# Mutating a minibinder against endoribonuclease YbeY

The target was endoribonuclease YbeY from the Terrabacteria group.

Target sequence: MEILINNNQDVLVDDELLLKVARTALAYEHVEDDVELSIALVDEDEIRGLNAHYRGKDSVTDVLSFETEEEEPGTSEYPHLLGDVVICPSAAARQAEEYGQTFEQEMALLLTHGILHLLGYDHQDDTEAKIMEGHEKEILADEK

Starting binder sequence: MSRDEEAQALIQELYEKHGGDKAATMREAMEIAKRMSRDDRRALERELRKRLPVEFLMYLAEQ

A model of the two together, with the target as the first chain:
Amino acid sequence: MEILINNNQDVLVDDELLLKVARTALAYEHVEDDVELSIALVDEDEIRGLNAHYRGKDSVTDVLSFETEEEEPGTSEYPHLLGDVVICPSAAARQAEEYGQTFEQEMALLLTHGILHLLGYDHQDDTEAKIMEGHEKEILADEK
Amino acid sequence: MSRDEEAQALIQELYEKHGGDKAATMREAMEIAKRMSRDDRRALERELRKRLPVEFLMYLAEQ
């Protein structure tokens, strides 16, 4: 399992938190060890630009998920890439303050949310949303 | 040279060719990637995520 973190913004983020959350989420979801995940930390102008061009599965401006279609294990010397989770830490900081959560709690939630989207979870109706929220709660409780 | 070292060298060559223009570097790198094998492209994309992360993500969003 390989987790790549690329930081392109100024808000201080603890990489160990991100690694722990991602490993916990992938283990909870029974994802195989032969995978790669990309995490990108971007500023507000960058995520706004990305969101403007992205017509995808997540309309939230604080996190975006970019899926991949790589599927055949053993046909490549590289792990299967799950995709990219893009987070805006300054947006997370504002949301954390608004909701009375710590910055770390909000970052953990956004990363977990983005990973579940890469794994095919959705929240288009109330049933899907409750299932996804249940997984998020279990992952975040176990991470602690 | 390993696949990762070849990807690094290509990105550096394109960066110098374009006078340090990151967007132009990304655009030409992805045109070249269209003709690569899966593993060569994967190596190039990993290096682009490290060296030109914003430009790479913008390319993904535009697809």

All structures here, and all gains, losses and ties in binding, were computed rather than measured.

## Design 1: R38Q

In the starting binder, the first incumbent, R38 on helix 3 hydrogen-bonded to target T75. Bearing R38Q, the binder was predicted to bind with about the same strength. Glutamine only grazed target E71 and S76, which suggested that the lost hydrogen bond and positive charge had contributed little. The mutation was not kept.

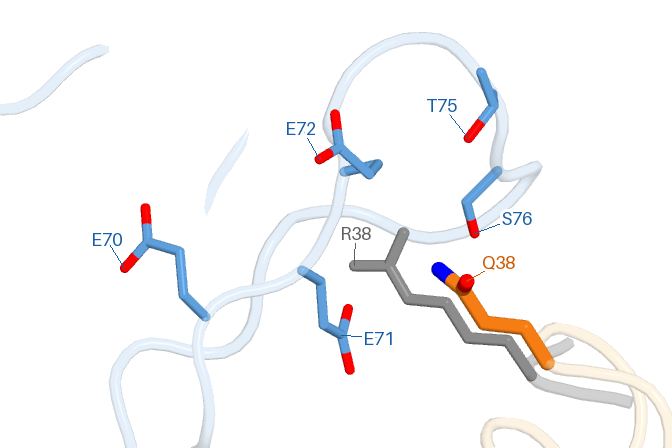
R38Q near target E71, T75 and S76, with the old side chain in gray, the new one in orange and target residues in blue. In every panel, a dashed line is a polar contact in that particular model; the description keeps to bonds found in a majority of the models.

## Design 2: R3E+E62L

Binder R3 on helix 1 formed a salt bridge with target E77, and binder E62 on helix 4 rested against target H53. Given R3E+E62L, the variant was expected to fall short of the incumbent in binding.

The leucine still met target H53, but the new glutamate found no lasting partner. Binder D4 lost its hydrogen bond to target Y78 and binder D39 let go of target S76, while binder R46 gained target L4. Charge reversal beside an acidic loop may have loosened this region, although neither mutation was tested alone. Both were dropped.

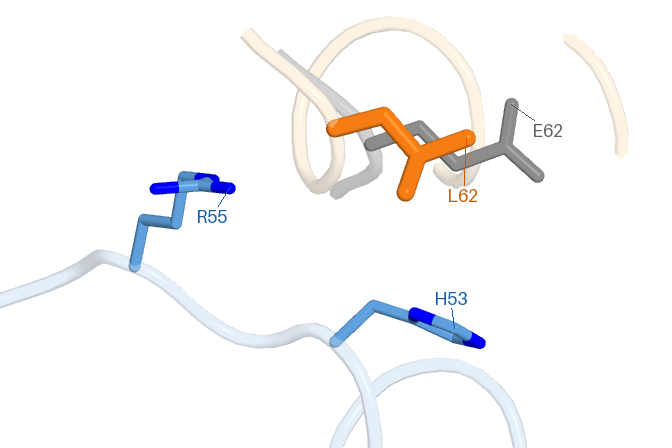
E62L beside target H53 and R55.

## Design 3: R38S+K50L+L57K+A61F

On helix 3, binder R38 hydrogen-bonded to target T75 and binder K50 brushed target N6. On helix 4, binder L57 lay against target L50, D84 and V86, and binder A61 against target H53 and F66. In the calculations, R38S+K50L+L57K+A61F appeared to compromise binding severely.

No reliable bound arrangement emerged. Lysine may have put a charge into a largely nonpolar patch, or phenylalanine may have crowded a space suited to alanine, but the effects could not be separated. The incumbent stayed.

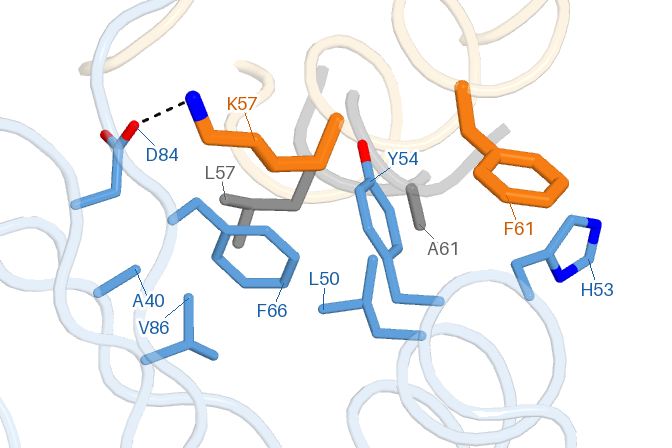
L57K and A61F among target L50, H53, F66, D84 and V86.

## Design 4: R3E+L57R

Binder R3 paired with target E77, and binder L57 covered target L50, D84 and V86. Incorporating R3E+L57R was predicted to reduce affinity sharply.

The binder could not be placed with confidence, and the pair was discarded. R3E had accompanied a smaller loss in design 2, so suspicion fell on L57R. Like lysine, arginine probably suited the hydrophobic patch poorly, even with target D84 nearby.

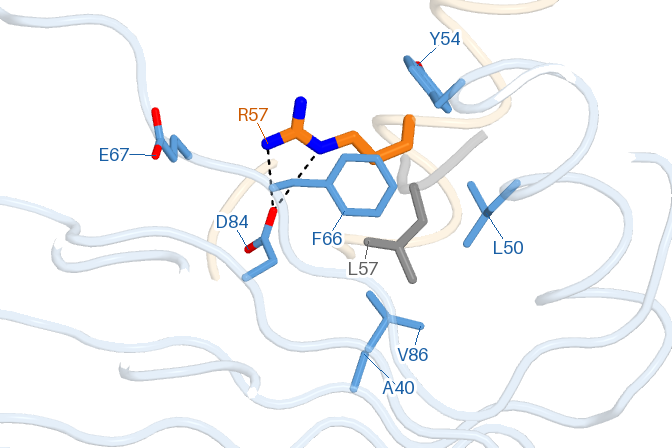
L57R among target L50, F66, D84 and V86.

## Design 5: R38Q+L60M

Binder R38 hydrogen-bonded to target T75, while binder L60 on helix 4 leaned on target F66. As a variant of the incumbent, R38Q+L60M was modelled as a weaker binder.

Glutamine kept the hydrogen bond this time, but methionine made no stable contact. Binder L57 also lost target V86, binder A61 lost target F66, and binder D39 no longer nestled against target S76. Since R38Q alone had been about neutral, L60M was the likelier cause, perhaps because its flexible chain seated helix 4 less firmly. Neither was kept.

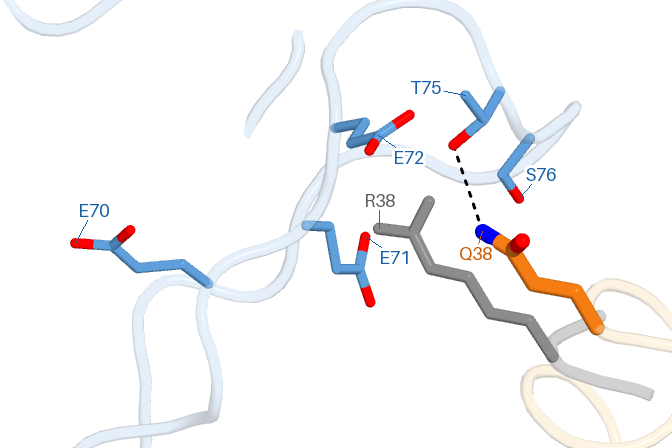
R38Q beside target E70, E72 and T75.

## Design 6: K17R+R38K+L52I+E62A

Binder K17 on helix 1 and L52 in a loop had no persistent target contacts. Binder R38 hydrogen-bonded to target T75, and binder E62 touched target H53. Bearing K17R+R38K+L52I+E62A, the binder was predicted to bind more strongly.

Lysine preserved the hydrogen bond, and the other new residues had no regular partners, so the contacts did not explain the gain. Removing a negative charge might have helped against this acidic target, but no single mutation could be credited. All four passed into the new incumbent.

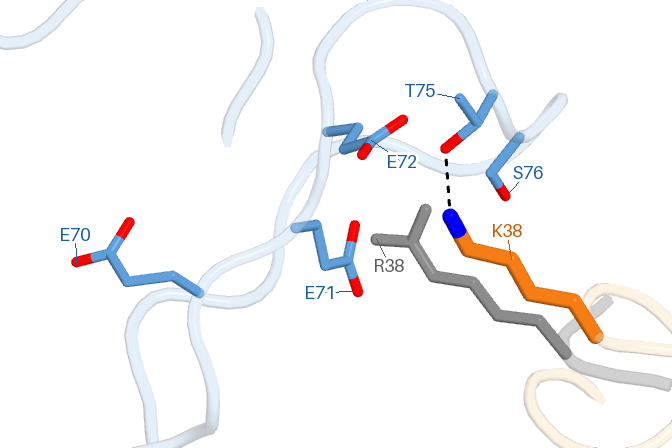
R38K near target E72, T75 and S76.

## Design 7: D39T+R42V+R46H+V54H

On helix 3, binder D39 hydrogen-bonded to target S76 and the E77 backbone. Binder R42 formed a salt bridge with target E36, and binder R46 with target E2 and E36. All three lay against target Y78, while binder V54 on helix 4 touched target E46. Given D39T+R42V+R46H+V54H, binding was expected to fall far short of the incumbent's.

The prediction gave no trustworthy complex. The shorter replacements for the arginines probably could not sustain the salt bridges, though the other mutations may have contributed. The set was dropped.

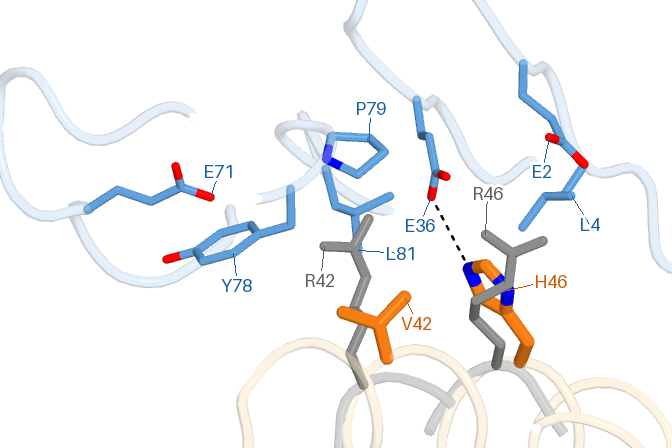
R42V and R46H facing target E2, E36, Y78 and L81.

## Design 8: P53L

Binder P53, at the start of helix 4, touched target N8. In the calculations, P53L appeared to boost binding.

Leucine reached target N6 and A40, both on strands, and binder R3 settled against target E77. The longer nonpolar side chain probably covered the sheet surface better than the compact proline ring. This design became the incumbent.

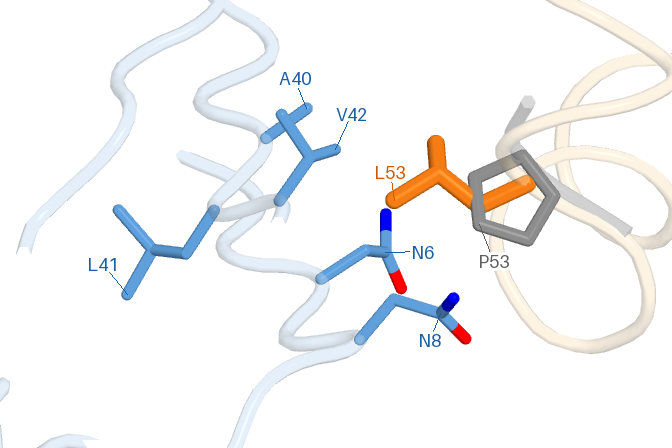
P53L beside target N6, N8 and A40.

## Design 9: D39E+R49Y+L53F+V54I

Binder D39 held the target loop from S76 to Y78, and binder R49 on helix 3 formed a salt bridge with target D84. Binder L53 touched target N6 and A40, and binder V54 touched target N8 and E46. Incorporating D39E+R49Y+L53F+V54I was predicted to reduce affinity greatly.

The binder's placement was uncertain. Loss of the salt bridge and crowding by the aromatic rings were both plausible causes, but neither was isolated. The incumbent was retained.

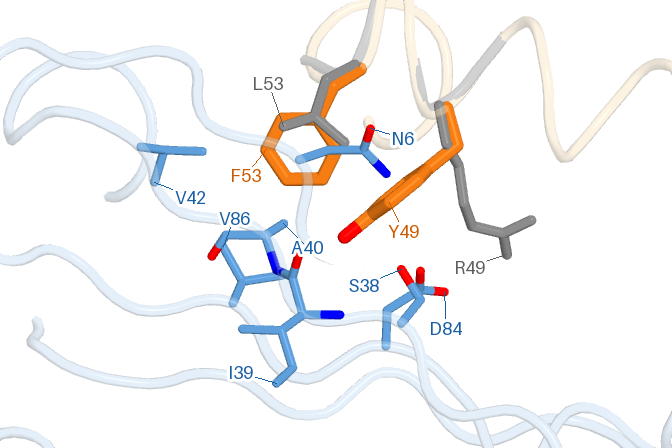
L53F and R49Y, laid onto the earlier design's pose, near target N6, A40, D84 and V86.

## Design 10: R42I

Binder R42 formed a salt bridge with target E36, hydrogen-bonded to the backbone of target P79, and lay along target Y78 and L81. As a variant of the incumbent, R42I was computed to be a weaker binder.

Isoleucine retained only target Y78. New contacts from binder A61 to target H53 and from the binder's Q63 backbone to target R55 evidently did not compensate. The site seemed to need arginine's reach and charged tip as well as its nonpolar stem, and arginine stayed.

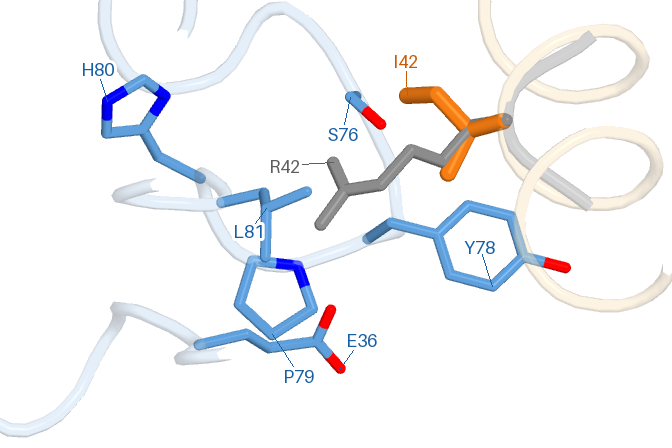
R42I among target E36, Y78, P79 and L81.

## Design 11: R3T+D39L+R42I+L53F

Binder R3, D39 and R42 together gripped the target loop from S76 to L81, with R42 also bridging to target E36. Binder L53 sat on target N6 and A40. Bearing R3T+D39L+R42I+L53F, the binder was predicted to bind far less strongly.

No dependable binding mode was found. The loss exceeded that of R42I alone, suggesting a further cost from removing more polar contacts or from the bulk of phenylalanine. Nothing was carried forward.

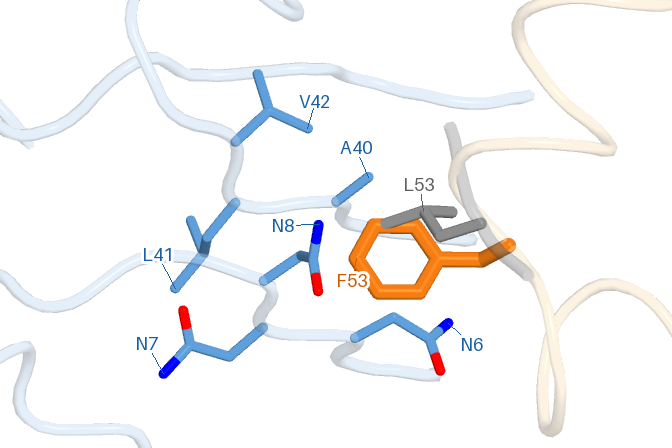
L53F near target N6, N8, A40 and V42.

## Design 12: D39K+L53V

Binder D39 hydrogen-bonded to target S76 and the E77 backbone, despite lying near that glutamate's negative charge. Binder L53 contacted target N6 and A40. Given D39K+L53V, the variant was expected to trail the incumbent in binding by a wide margin.

Lysine merely skimmed target Y78, and valine reached only target N6. Binder K38 and R42 gained salt bridges to target E72 and E70, respectively, but contacts with target T75 and V86 were among those lost. Aspartate's hydrogen bonds may have mattered more than matching charges, although the shorter valine could also have been responsible. Both mutations were discarded.

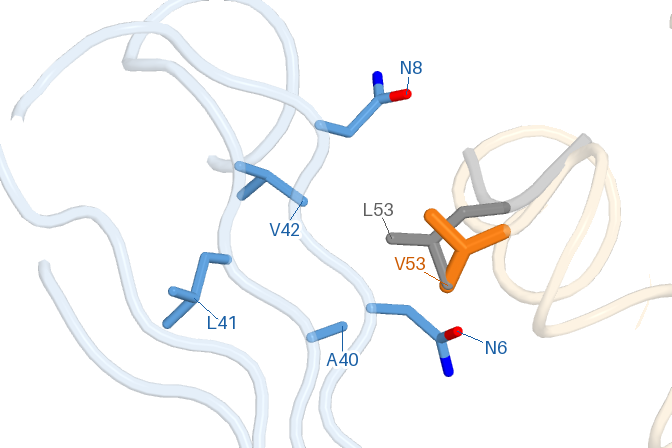
L53V beside target N6, N8 and A40.

## Design 13: K38R

Binder K38 hydrogen-bonded to target T75, and K38R restored the starting residue. In the calculations, the mutation appeared roughly neutral for binding.

The arginine rested on target E71. Binder R42 gained a salt bridge to that glutamate but lost target L81, and binder R46 picked up target L4. The tie suggested that R38K had not driven the gain in design 6. Lysine remained in the incumbent.

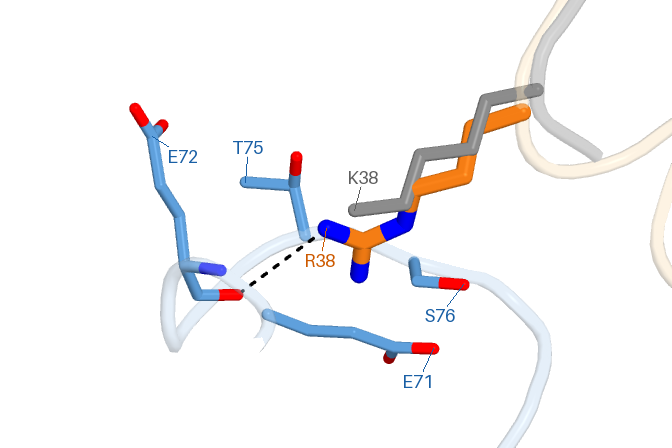
K38R near target E71, E72 and T75.

## Design 14: E6R+L53P

Binder E6 on helix 1 had no consistent target partner, while binder L53 covered target N6 and A40. Incorporating E6R+L53P was predicted to lower affinity.

The arginine did not engage the target either. Proline returned to target N8, and binder R3 lay less closely against target E77. This mirrored design 8 and pointed to the missing leucine as the likely cause. The incumbent was unchanged.

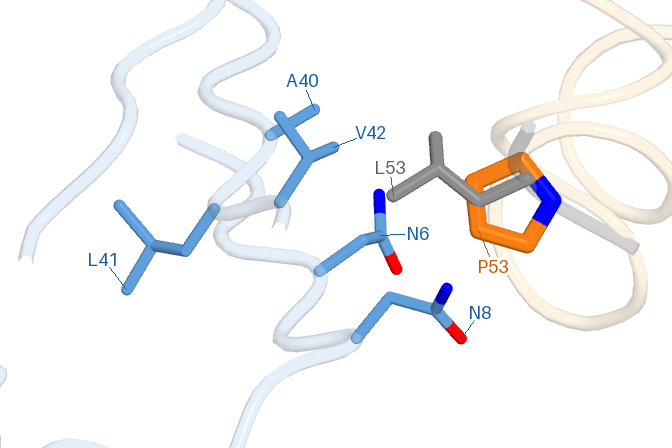
L53P beside target N6, N8 and A40.

## Design 15: K38Y+V54I

Binder K38 hydrogen-bonded to target T75, and binder V54 touched target N8 and E46. As a variant of the incumbent, K38Y+V54I was modelled as a stronger binder.

Tyrosine lay across target E70, E72, P73 and S76 and hydrogen-bonded to E72, while isoleucine added target V42 to valine's contacts. Binder R41 gained a salt bridge with target E70, and binder R46 and A61 met target L4 and H53, respectively. Binder R3 and A43 lost some packing.

The broad ring probably supported the target loop better than a thin, flexible chain, and the isoleucine may have filled a small gap. Their contributions were not separated, and both entered the new incumbent.

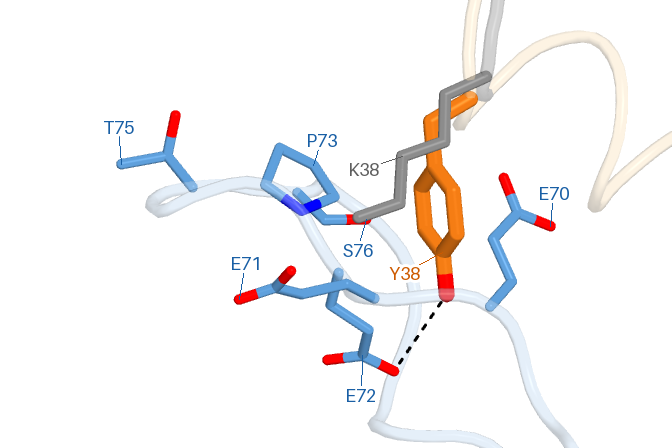
K38Y alongside target E70, E72, P73 and S76.

## Design 16: K50R+L57M

Binder K50 lightly touched target N6, and binder L57 sat among target L50, F66, D84 and V86. Bearing K50R+L57M, the binder was predicted to bind with essentially unchanged strength.

Arginine remained peripheral, and methionine kept all of leucine's partners except target V86. Set beside the lysine and arginine variants at binder position 57, this suggested that hydrophobic character mattered more there than exact shape. Neither mutation was adopted.

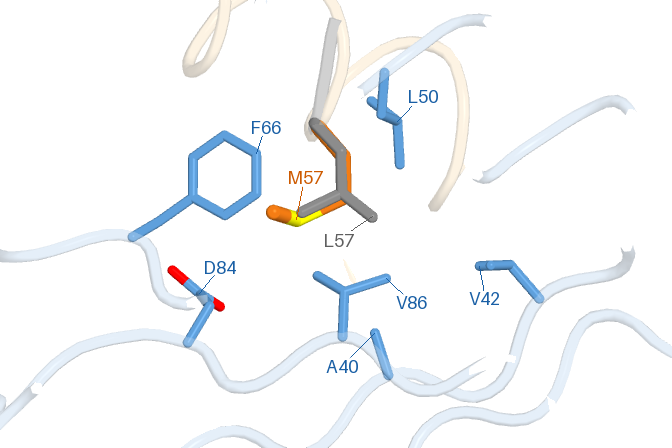
L57M among target L50, F66, D84 and V86.

## Design 17: R41Q+L60P

Binder R41 on helix 3 formed a salt bridge with target E70, and binder L60 rested on target F66. Given R41Q+L60P, the variant was expected to bind far more weakly than the incumbent.

The complex could not be modelled convincingly. Proline lacks a backbone amide hydrogen and may have distorted helix 4, while glutamine removed the charge needed for the salt bridge. The pair was dropped.

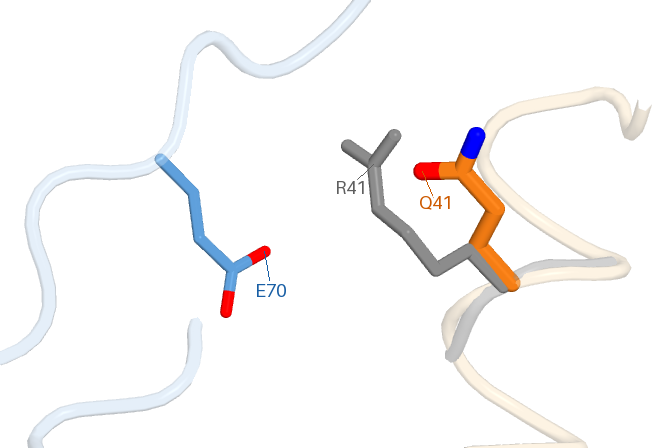
R41Q beside target E70.

## The final design and what YbeY wanted from a binder

Design 15 was the best overall. It carried K17R+R38Y+L52I+P53L+V54I+E62A relative to the start, with far better predicted binding and a confidently modelled interface.

Final binder sequence: MSRDEEAQALIQELYERHGGDKAATMREAMEIAKRMSYDDRRALERELRKRILIEFLMYLAAQ

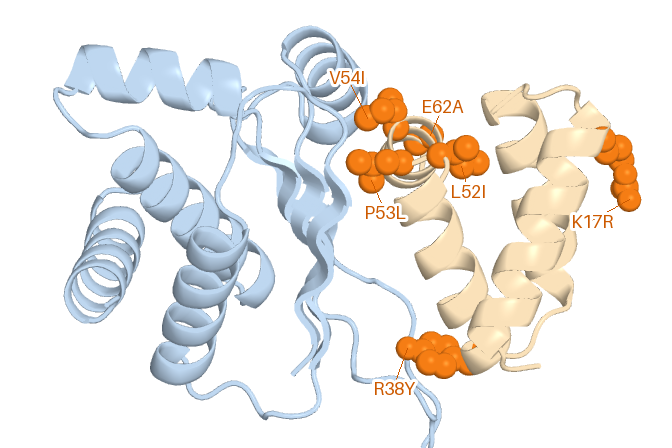
The whole final complex, with the target in pale blue, the binder in pale orange and side chains that differ from the start as orange spheres.

On binder helix 3, the predictions favored arginines facing acidic residues: R41 at target E70, R42 at target E36, R46 at target E2 and E36, and R49 at target D84. Of these, only R42 was tested alone. The target loop from E70 to L81 was best served by tyrosine at binder position 38 and a hydrogen-bonding aspartate at 39, supported by binder R3 and D4 on helix 1.

On binder helix 4, the predictions favored nonpolar side chains of fitting size. These were leucine at 53 over target N6 and A40, isoleucine at 54 reaching target V42, leucine or methionine at 57, and leucine at 60 against target F66. Binder M58 and the small A61 completed the surface around target H53.

The predictions argued against replacing binder R42 with isoleucine or returning to proline at 53. They also disfavored designs that replaced binder D39, reversed the charge at 3, put phenylalanine or valine at 53, a positive charge at 57, or methionine or proline at 60. Those cautions were less certain, because each came only from combined mutations.